# Side-chain changes in a minibinder against a DUF4265 protein

The site on this target, a DUF4265 domain-containing protein from Micromonosporaceae, posed a mixed chemical problem. Its strands and loops carry aromatic rings, which favor burial, alongside acidic groups, which need water or a polar partner. A 94-residue helical minibinder had to accommodate both.

Target sequence: MTVVQVHFDLPVEHGGWPPVTVESLRAEPVGDDVVRLSGPPRFAFGVSSGDLIRVERDADGRHWATELVAWSGRCTIRVVPFGSGPLRGSLQRVLDAFELFGVCGEGIQQYGIVTLDVPADADLTGVQRVLRTGARDGWWDYEEGCVGDAWLAAAPG

Starting binder: DLRRAFEEALAAMRDYAREHGGEAPSAPETPRDRRRLLRDGYVMLAEGKDSPALRRALDRAREASERSGGGESPFELAFRLNKALRRRAREHAQ

The two are predicted to dock like this:
Amino acid sequence: MTVVQVHFDLPVEHGGWPPVTVESLRAEPVGDDVVRLSGPPRFAFGVSSGDLIRVERDADGRHWATELVAWSGRCTIRVVPFGSGPLRGSLQRVLDAFELFGVCGEGIQQYGIVTLDVPADADLTGVQRVLRTGARDGWWDYEEGCVGDAWLAAAPG
Amino acid sequence: DLRRAFEEALAAMRDYAREHGGEAPSAPETPRDRRRLLRDGYVMLAEGKDSPALRRALDRAREASERSGGGESPFELAFRLNKALRRRAREHAQ
């Protein structure tokens, strides 16, 4: 199987975040200048696993993302479990908390962050309830890296 | 020391608020209060006028907090800061 790396420019934010200016994601070519992302981003906003992305090659042969062609319907949620919180910063415990929803993901140990890949057909209200409860109770903070109308409509209250 | 660093950061933030506007912060009493103070101070710098004095005081408090094992890594702070700034930018655009 052909796997390529697709490069995303990351906006410079405050506090040295994100810690890199370019994120590379694994992808599969699926058409002319289009690739399918193989997993959720660690830092980029507005893209999810399975998204179709238009790319251009630079002089060095690297593929650069230029446009979202089609959203996969999957959401990208990032979670930072607090070191001082009940999970004691455990990335695996974050992954465990969402496993029953069919949510998978990756813990990035060097940064203490989990990137969650939420299927389009997951119980979106249930996922959000767990996220919000954990944030309220001081377990973690989280961000919506890439979500859609169904996610927004499923939000509790 | 941790206490002195946060007293200096608090004073710098109050001076900044007096000179440039903004909310005057309350004295932090818990580790959670200290984390909030740092986040709010860096928000003031990101959204407001440049202030080397405020930045130095906040940087010293952040470093003291990291050394003390207060539970917040540089990445936790950066994550919380940028989430707050994105939220505030959305609210400003309304």
């Amino acid at each position: 199987m052909t796997v390529v790396q697709v490069h995303f420019d990351l906006p410079v934010e405050h506090g040295g975040w994100p810690p890199v200016t370019v994120e590379s994601l694994r992808a599969e070519p699926v058409g002319d200048d289009v690739v399918r992302l193989s997993g959720p981003p660690r830092f980029a906003f507005g893209v999810s696993s399975g998204d179709l992305i238009r790319v251009e090659r630079d002089a060095d042969g690297r593929h650069w993302a230029t446009e979202l062609v089609a959203w996969s319907g999957r959401c990208t949620i990032r979670v930072v479990p607090f070191g001082s919180g009940p999970l004691r910063g455990s990335l695996q415990r974050v992954l465990d908390a969402f496993e029953l929803f069919g949510v998978c993901g990756e813990g990035i140990q060097q940064y203490g962050i989990v990137t969650l890949d939420v299927p389009a057909d997951a119980d979106l209200t249930g996922v959000q309830r767990v996220l919000r409860t954990g944030a309220r109770d001081g377990w973690w903070d989280y961000e919506e890296g890439c979500v859609g109308d169904a996610w927004l409509a499923a939000a509790p209250g | 020391d941790l206490r002195r660093a946060f007293e200096e950061a608090l004073a710098a933030m109050r001076d900044y608020a007096r000179e440039h506007g903004g909310e005057a912060p309350s004295a932090p009493e818990t580790p959670r209060d200290r984390r909030r103070l740092l986040r709010d101070g860096y928000v003031m710098l990101a959204e407001g006028k440049d202030s080397p004095a405020l930045r130095r005081a906040l940087d010293r408090a952040r470093e003291a907090s990291e050394r003390s094992g207060g539970g917040e890594s540089p990445f936790e702070l950066a994550f919380r800061l940028n989430k707050a700034l994105r939220r505030r930018a959305r609210e400003h655009a309304q």

Nothing was measured in a laboratory: all structures and outcomes were computational predictions. Each mutant was made from the parent, the best design up to that point, and compared with it. Residues belong to the binder unless marked as the target's.

## 1. N82->R and R86->W

N82->R and R86->W, placed in the parent, shifted predicted binding unfavorably. On helix 4, N82 had hydrogen-bonded to the backbone of target H14, and R86 had formed salt bridges with target E13 and E143. Tryptophan cannot replace that charge, but the mutant could not be placed reliably, leaving the cause uncertain.

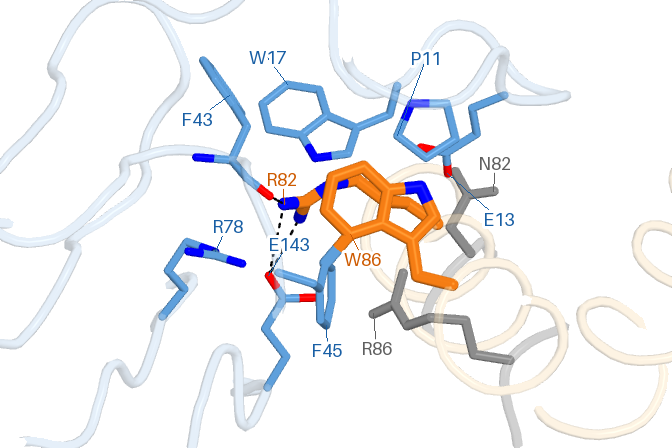
N82->R and R86->W near target E13, F45 and E143, with old side chains gray, new ones orange and target residues blue. Dashes in these pictures mark polar contacts in a single prediction; the text goes by what most predictions agree on, which may be fewer bonds.

## 2. E76->Y and L85->Q

After E76->Y and L85->Q, predicted affinity was lower. In helix 4, E76 had lain against target F82 and hydrogen-bonded to the backbone of target G83, while L85 touched target H14. No dependable pose emerged, and disturbing either position may have been responsible.

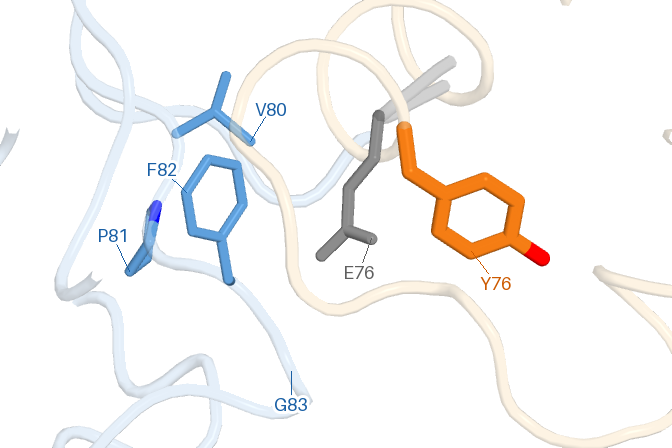
E76->Y, overlaid on the parent's pose, near target F82 and G83.

## 3. K83->E

Compared with the parent, K83->E produced looser modelled binding. K83, on helix 4, had made a salt bridge with target D141 and a hydrogen bond to the backbone of target Y142. The mutant's placement was uncertain, but glutamate would probably repel the aspartate and could not donate that bond.

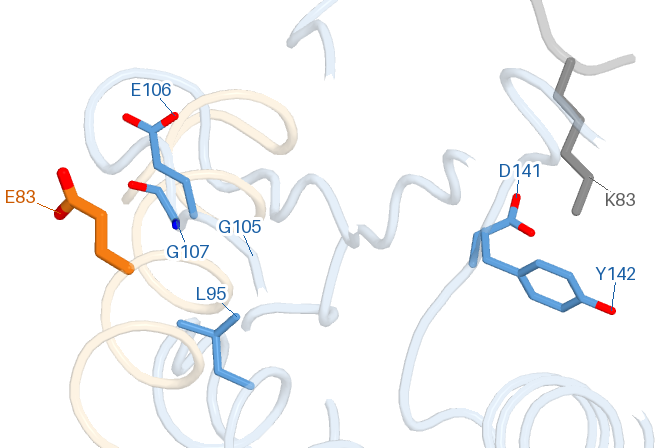
K83->E, overlaid on the parent's pose, with target D141 and Y142.

## 4. R80->K and L85->E

Introducing R80->K and L85->E into helix 4 was predicted to weaken binding. R80 had rested on target F82, and L85 on target H14. Lysine lacks arginine's flat stacking group, and glutamate adds charge near an acidic surface. Without a reliable pose, both explanations remained tentative.

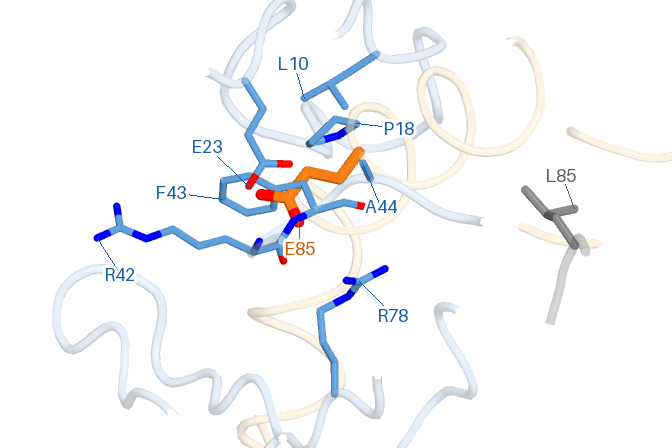
L85->E, overlaid on the parent's pose, with target R42, F43 and R78.

## 5. Y42->R and A46->Y

Following Y42->R and A46->Y in helix 2, computed affinity fell. Y42 had made no persistent target contact, whereas A46 touched target H14. The mutant's binding mode was unresolved, so the contacts did not explain the loss or assign it to either change.

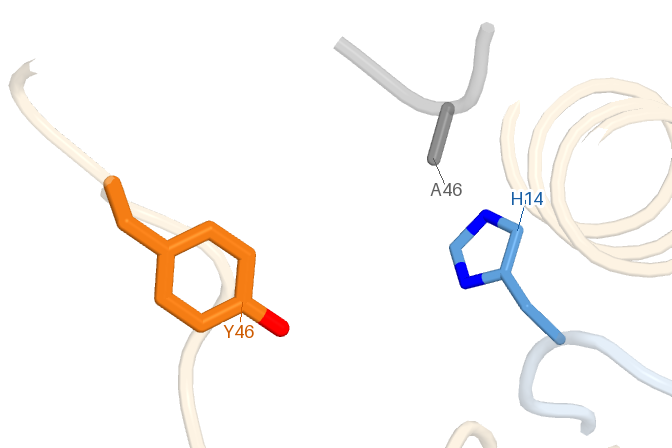
A46->Y, overlaid on the parent's pose, beside target H14.

## 6. K83->R and L85->N

K83->R with L85->N gave looser predicted binding than the parent. Arginine retained the charge that had paired with target D141, in a different shape, while asparagine replaced the nonpolar side chain beside target H14. Either could have mattered, as the new contacts could not be established.

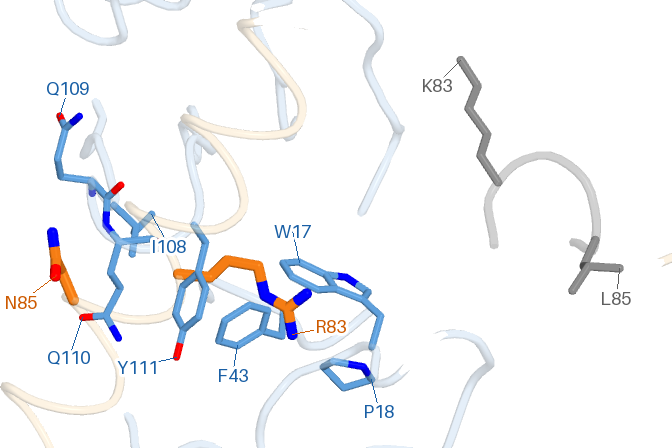
K83->R and L85->N, overlaid on the parent's pose, with target W17, F43 and Y111.

## 7. F75->I and L85->M

In the parent, F75->I and L85->M moved modelled binding unfavorably. F75, on helix 4, had nestled against target W17 and Y111. Both replacements were hydrophobic, suggesting that shape or aromatic character also counted, although no trustworthy pose supported that inference.

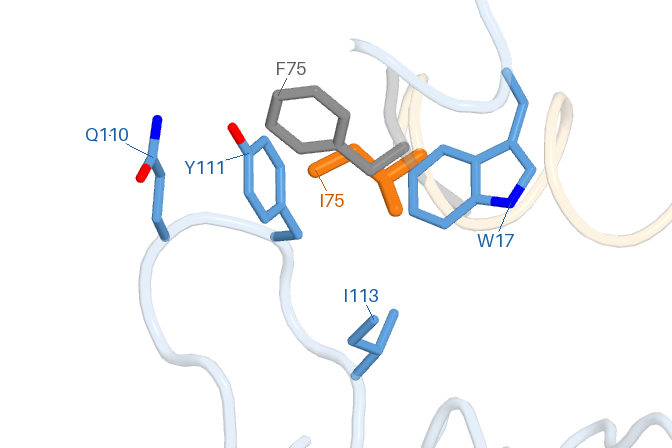
F75->I near target W17, Y111 and I113.

## 8. G70->S

After G70->S, predicted affinity was much higher, and the change was carried forward. This loop glycine had no lasting target contact, and serine only grazed target S84. Elsewhere, R32 gained a hydrogen bond to the backbone of target R136, R35 met target F82, and N82 met target W17. L81 lost contact with target H14, and R86 lost its salt bridge to target E143. Serine, being less flexible than glycine, may have helped indirectly by steadying the loop.

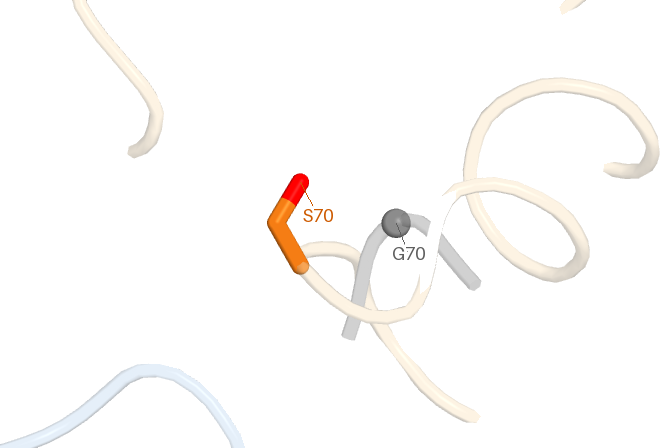
G70->S, with no target residue close enough to draw.

## 9. A78->G and K83->H

Relative to the new parent, A78->G and K83->H produced far looser computed binding. A78 had touched target W17, and K83 had engaged target D141 and Y142. Glycine tends to destabilize helices, and histidine is shorter than lysine and mostly neutral. Either might explain why no well-defined complex emerged.

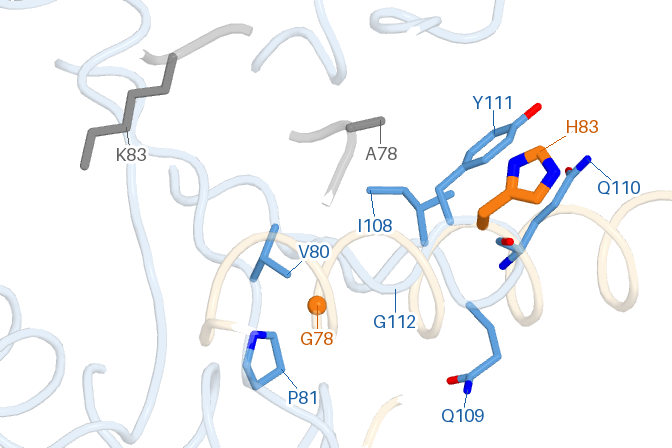
A78->G and K83->H, overlaid on the parent's pose, with target V80, P81 and Y111.

## 10. R80->V and N82->H

R80->V and N82->H shifted predicted binding favorably, and both were kept. Valine preserved arginine's contacts with target F82 and D141. Histidine stayed against target W17 and added a hydrogen bond to target E143, plausibly suiting a spot both aromatic and acidic. P31 also reached target S84, while F79 left target I113. The two changes' contributions were not separated.

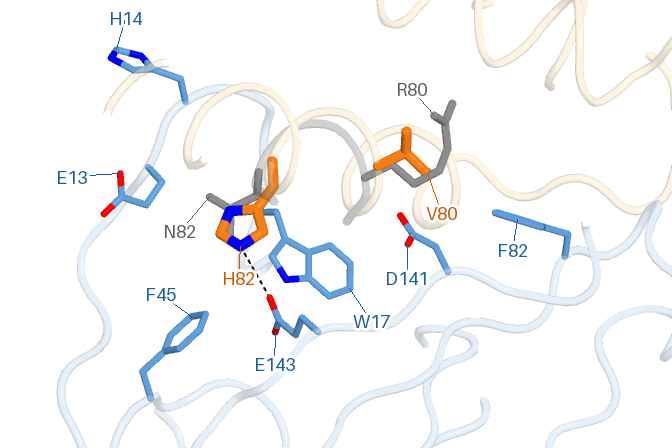
R80->V and N82->H among target W17, F82, D141 and E143.

## 11. A78->L

With A78->L, modelled affinity was lower. Leucine touched target W17 as alanine had, but distant contacts rearranged. P31 and E72 lost target S84 and R35 lost target F82, while R32, R39 and F79 gained target S84, F82 and I113, respectively. The extra bulk may have nudged the binder into a poorer position.

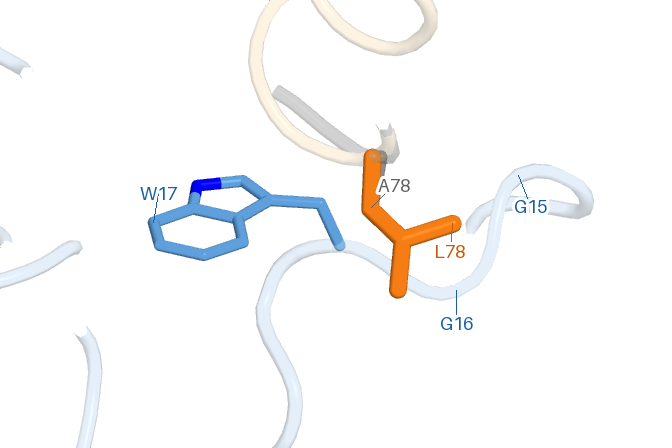
A78->L beside target G15, G16 and W17.

## 12. F79->M

F79->M produced much looser predicted binding than the parent. From helix 4, F79 had contacted target W17, V80, D141, Y142 and E143. The mutant had no reliable placement, suggesting that flexible methionine could not replace a broad, rigid ring at the center of the interface.

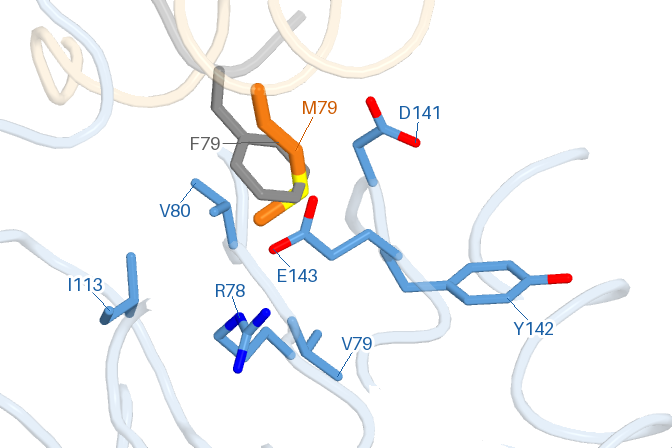
F79->M among target V80, I113, D141, Y142 and E143.

## 13. E72->D and V80->R

E72->D and V80->R, placed in the parent, sharply worsened computed binding. Loop residue 72 kept its hydrogen bond to target S84 and added one to that residue's backbone. Arginine, like valine, touched target F82 and D141. R35 gained a bond to target S84, and P31 lost its contact there. These modest differences did not explain so large a decline.

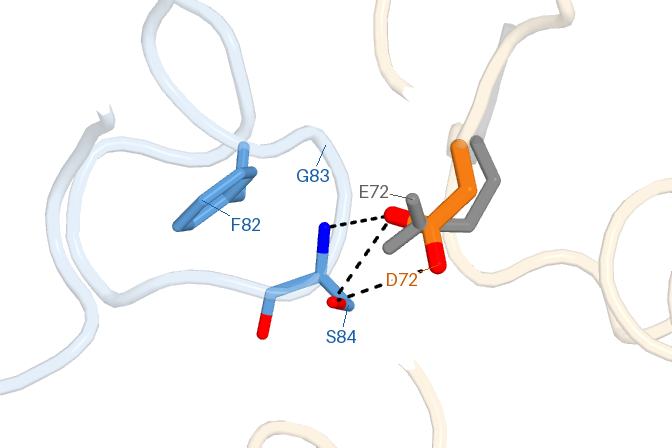
E72->D near target F82, G83 and S84.

## 14. A46->Y and H92->R

After A46->Y and H92->R, predicted affinity was higher, and this mutant became the parent. A46 had by then lost steady contact with the target, whereas tyrosine reached target H14. Position 92, on helix 4, had no consistent contact before or after. Ring packing was a plausible source of the gain, though an indirect effect of arginine was not excluded. A46->Y had fared differently in mutant 5, with another partner change and an earlier parent.

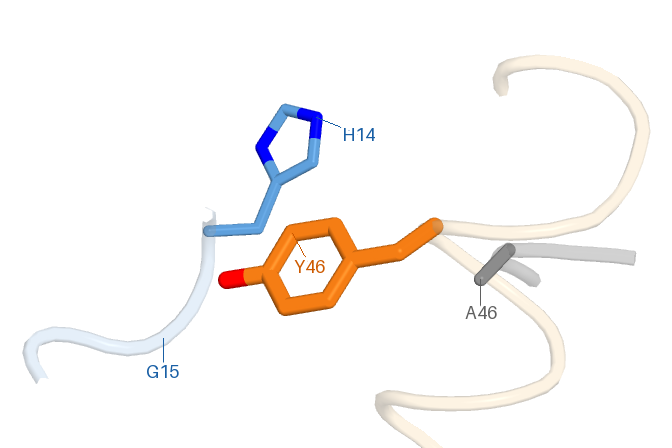
A46->Y beside target H14 and G15.

## 15. E72->T and V80->H

Against the parent, E72->T and V80->H gave far looser modelled binding. Position 72 traded its hydrogen bond to target S84 for contact with target G83. Position 80 exchanged packing against target F82 and D141 for a hydrogen bond to the latter, and K83 lost contact with target E143. As in mutant 13, glutamate, valine or both appeared important.

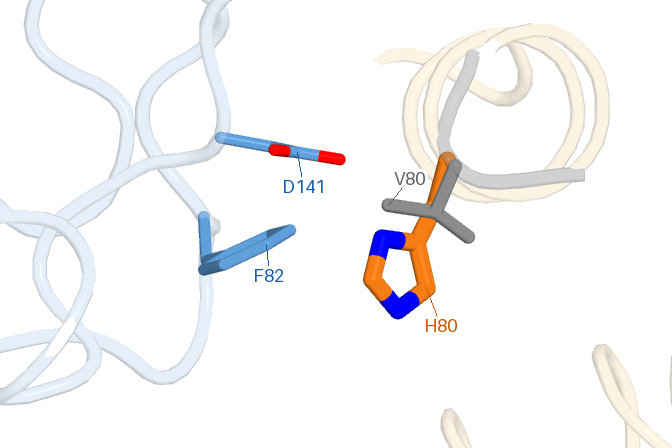
V80->H near target F82 and D141.

## 16. R32->V and R86->H

R32->V and R86->H shifted expected binding unfavorably. On helix 2, valine lost arginine's hydrogen bond to the backbone of target R136. Position 86 left target F45 and hydrogen-bonded to target E13. That new bond apparently did not make up for replacing the long, positively charged side chains.

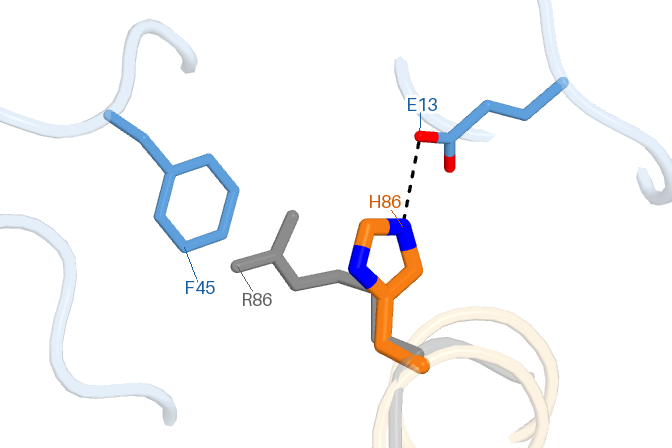
R86->H near target E13 and F45.

## 17. Y46->N

After Y46->N, computed affinity was lower. Tyrosine had lain against target H14, which the smaller asparagine only brushed. This single change supported the inference that the ring's packing was useful.

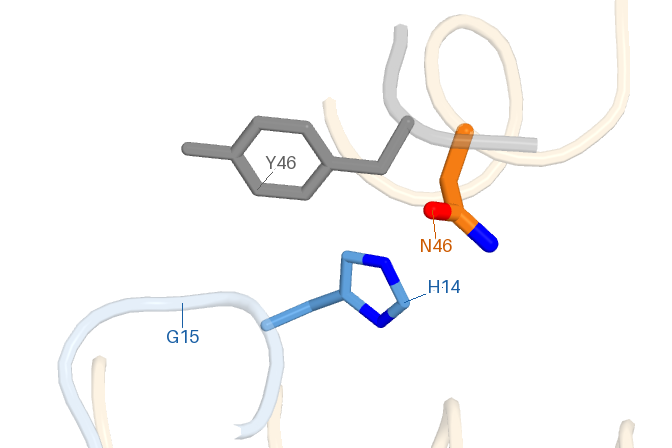
Y46->N beside target H14 and G15.

## 18. Y46->N and L81->Y

Y46->N with L81->Y produced much looser predicted binding than the parent. Y46 had contacted target H14, while L81, on helix 4, had scarcely reached target G15. The decline exceeded that of Y46->N alone, suggesting an added cost from tyrosine at 81, but the complex was too uncertain to show why.

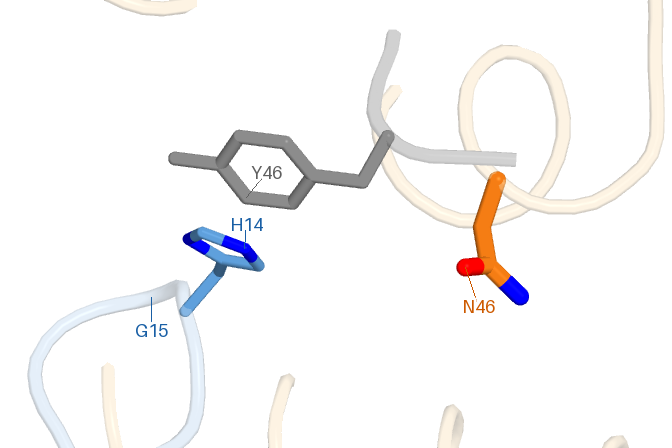
Y46->N in the double mutant, with target H14 and G15.

## What the predictions favored

Mutant 14 was the best design, with far better predicted binding than the start. It carried A46->Y, G70->S, R80->V, N82->H and H92->R.

Final binder: DLRRAFEEALAAMRDYAREHGGEAPSAPETPRDRRRLLRDGYVMLYEGKDSPALRRALDRAREASERSGSGESPFELAFVLHKALRRRARERAQ

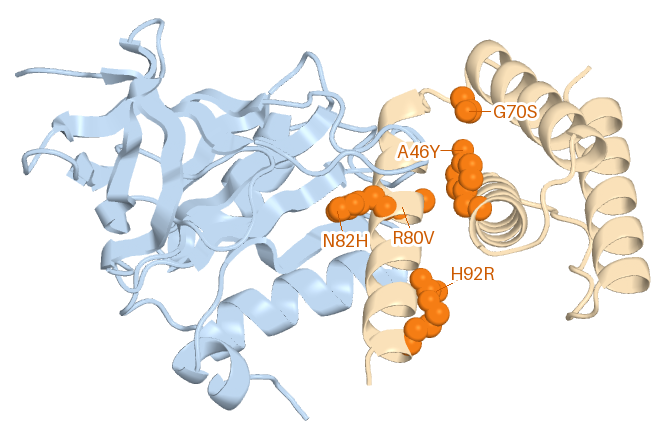
The final complex, with the target pale blue, the binder pale orange and side chains that differ from the start as orange spheres.

Helix 4 carried most of the modelled interface. The predictions favored phenylalanine at 79 against the target's strands, a small alanine at 78 beside target W17, and lysine at 83 paired with target D141. Outside that helix, they favored tyrosine at 46 against target H14 and serine over glycine at loop position 70. Single changes supported each preference.

Paired changes gave less direct support to an aromatic F75 against target W17 and Y111, a compact V80 on target F82, and H82 hydrogen-bonded to target E13 and E143. The same held for glutamates at 72 and 76, bonded to target S84 and G83, and for arginines at 32 and 86, reaching target R136 and F45.

The predictions disfavored negative charge at 83, extra bulk at 78, loss of the ring at 46 or 79, and probably tyrosine at 81. They also cautioned against counting on a new hydrogen bond to offset lost packing.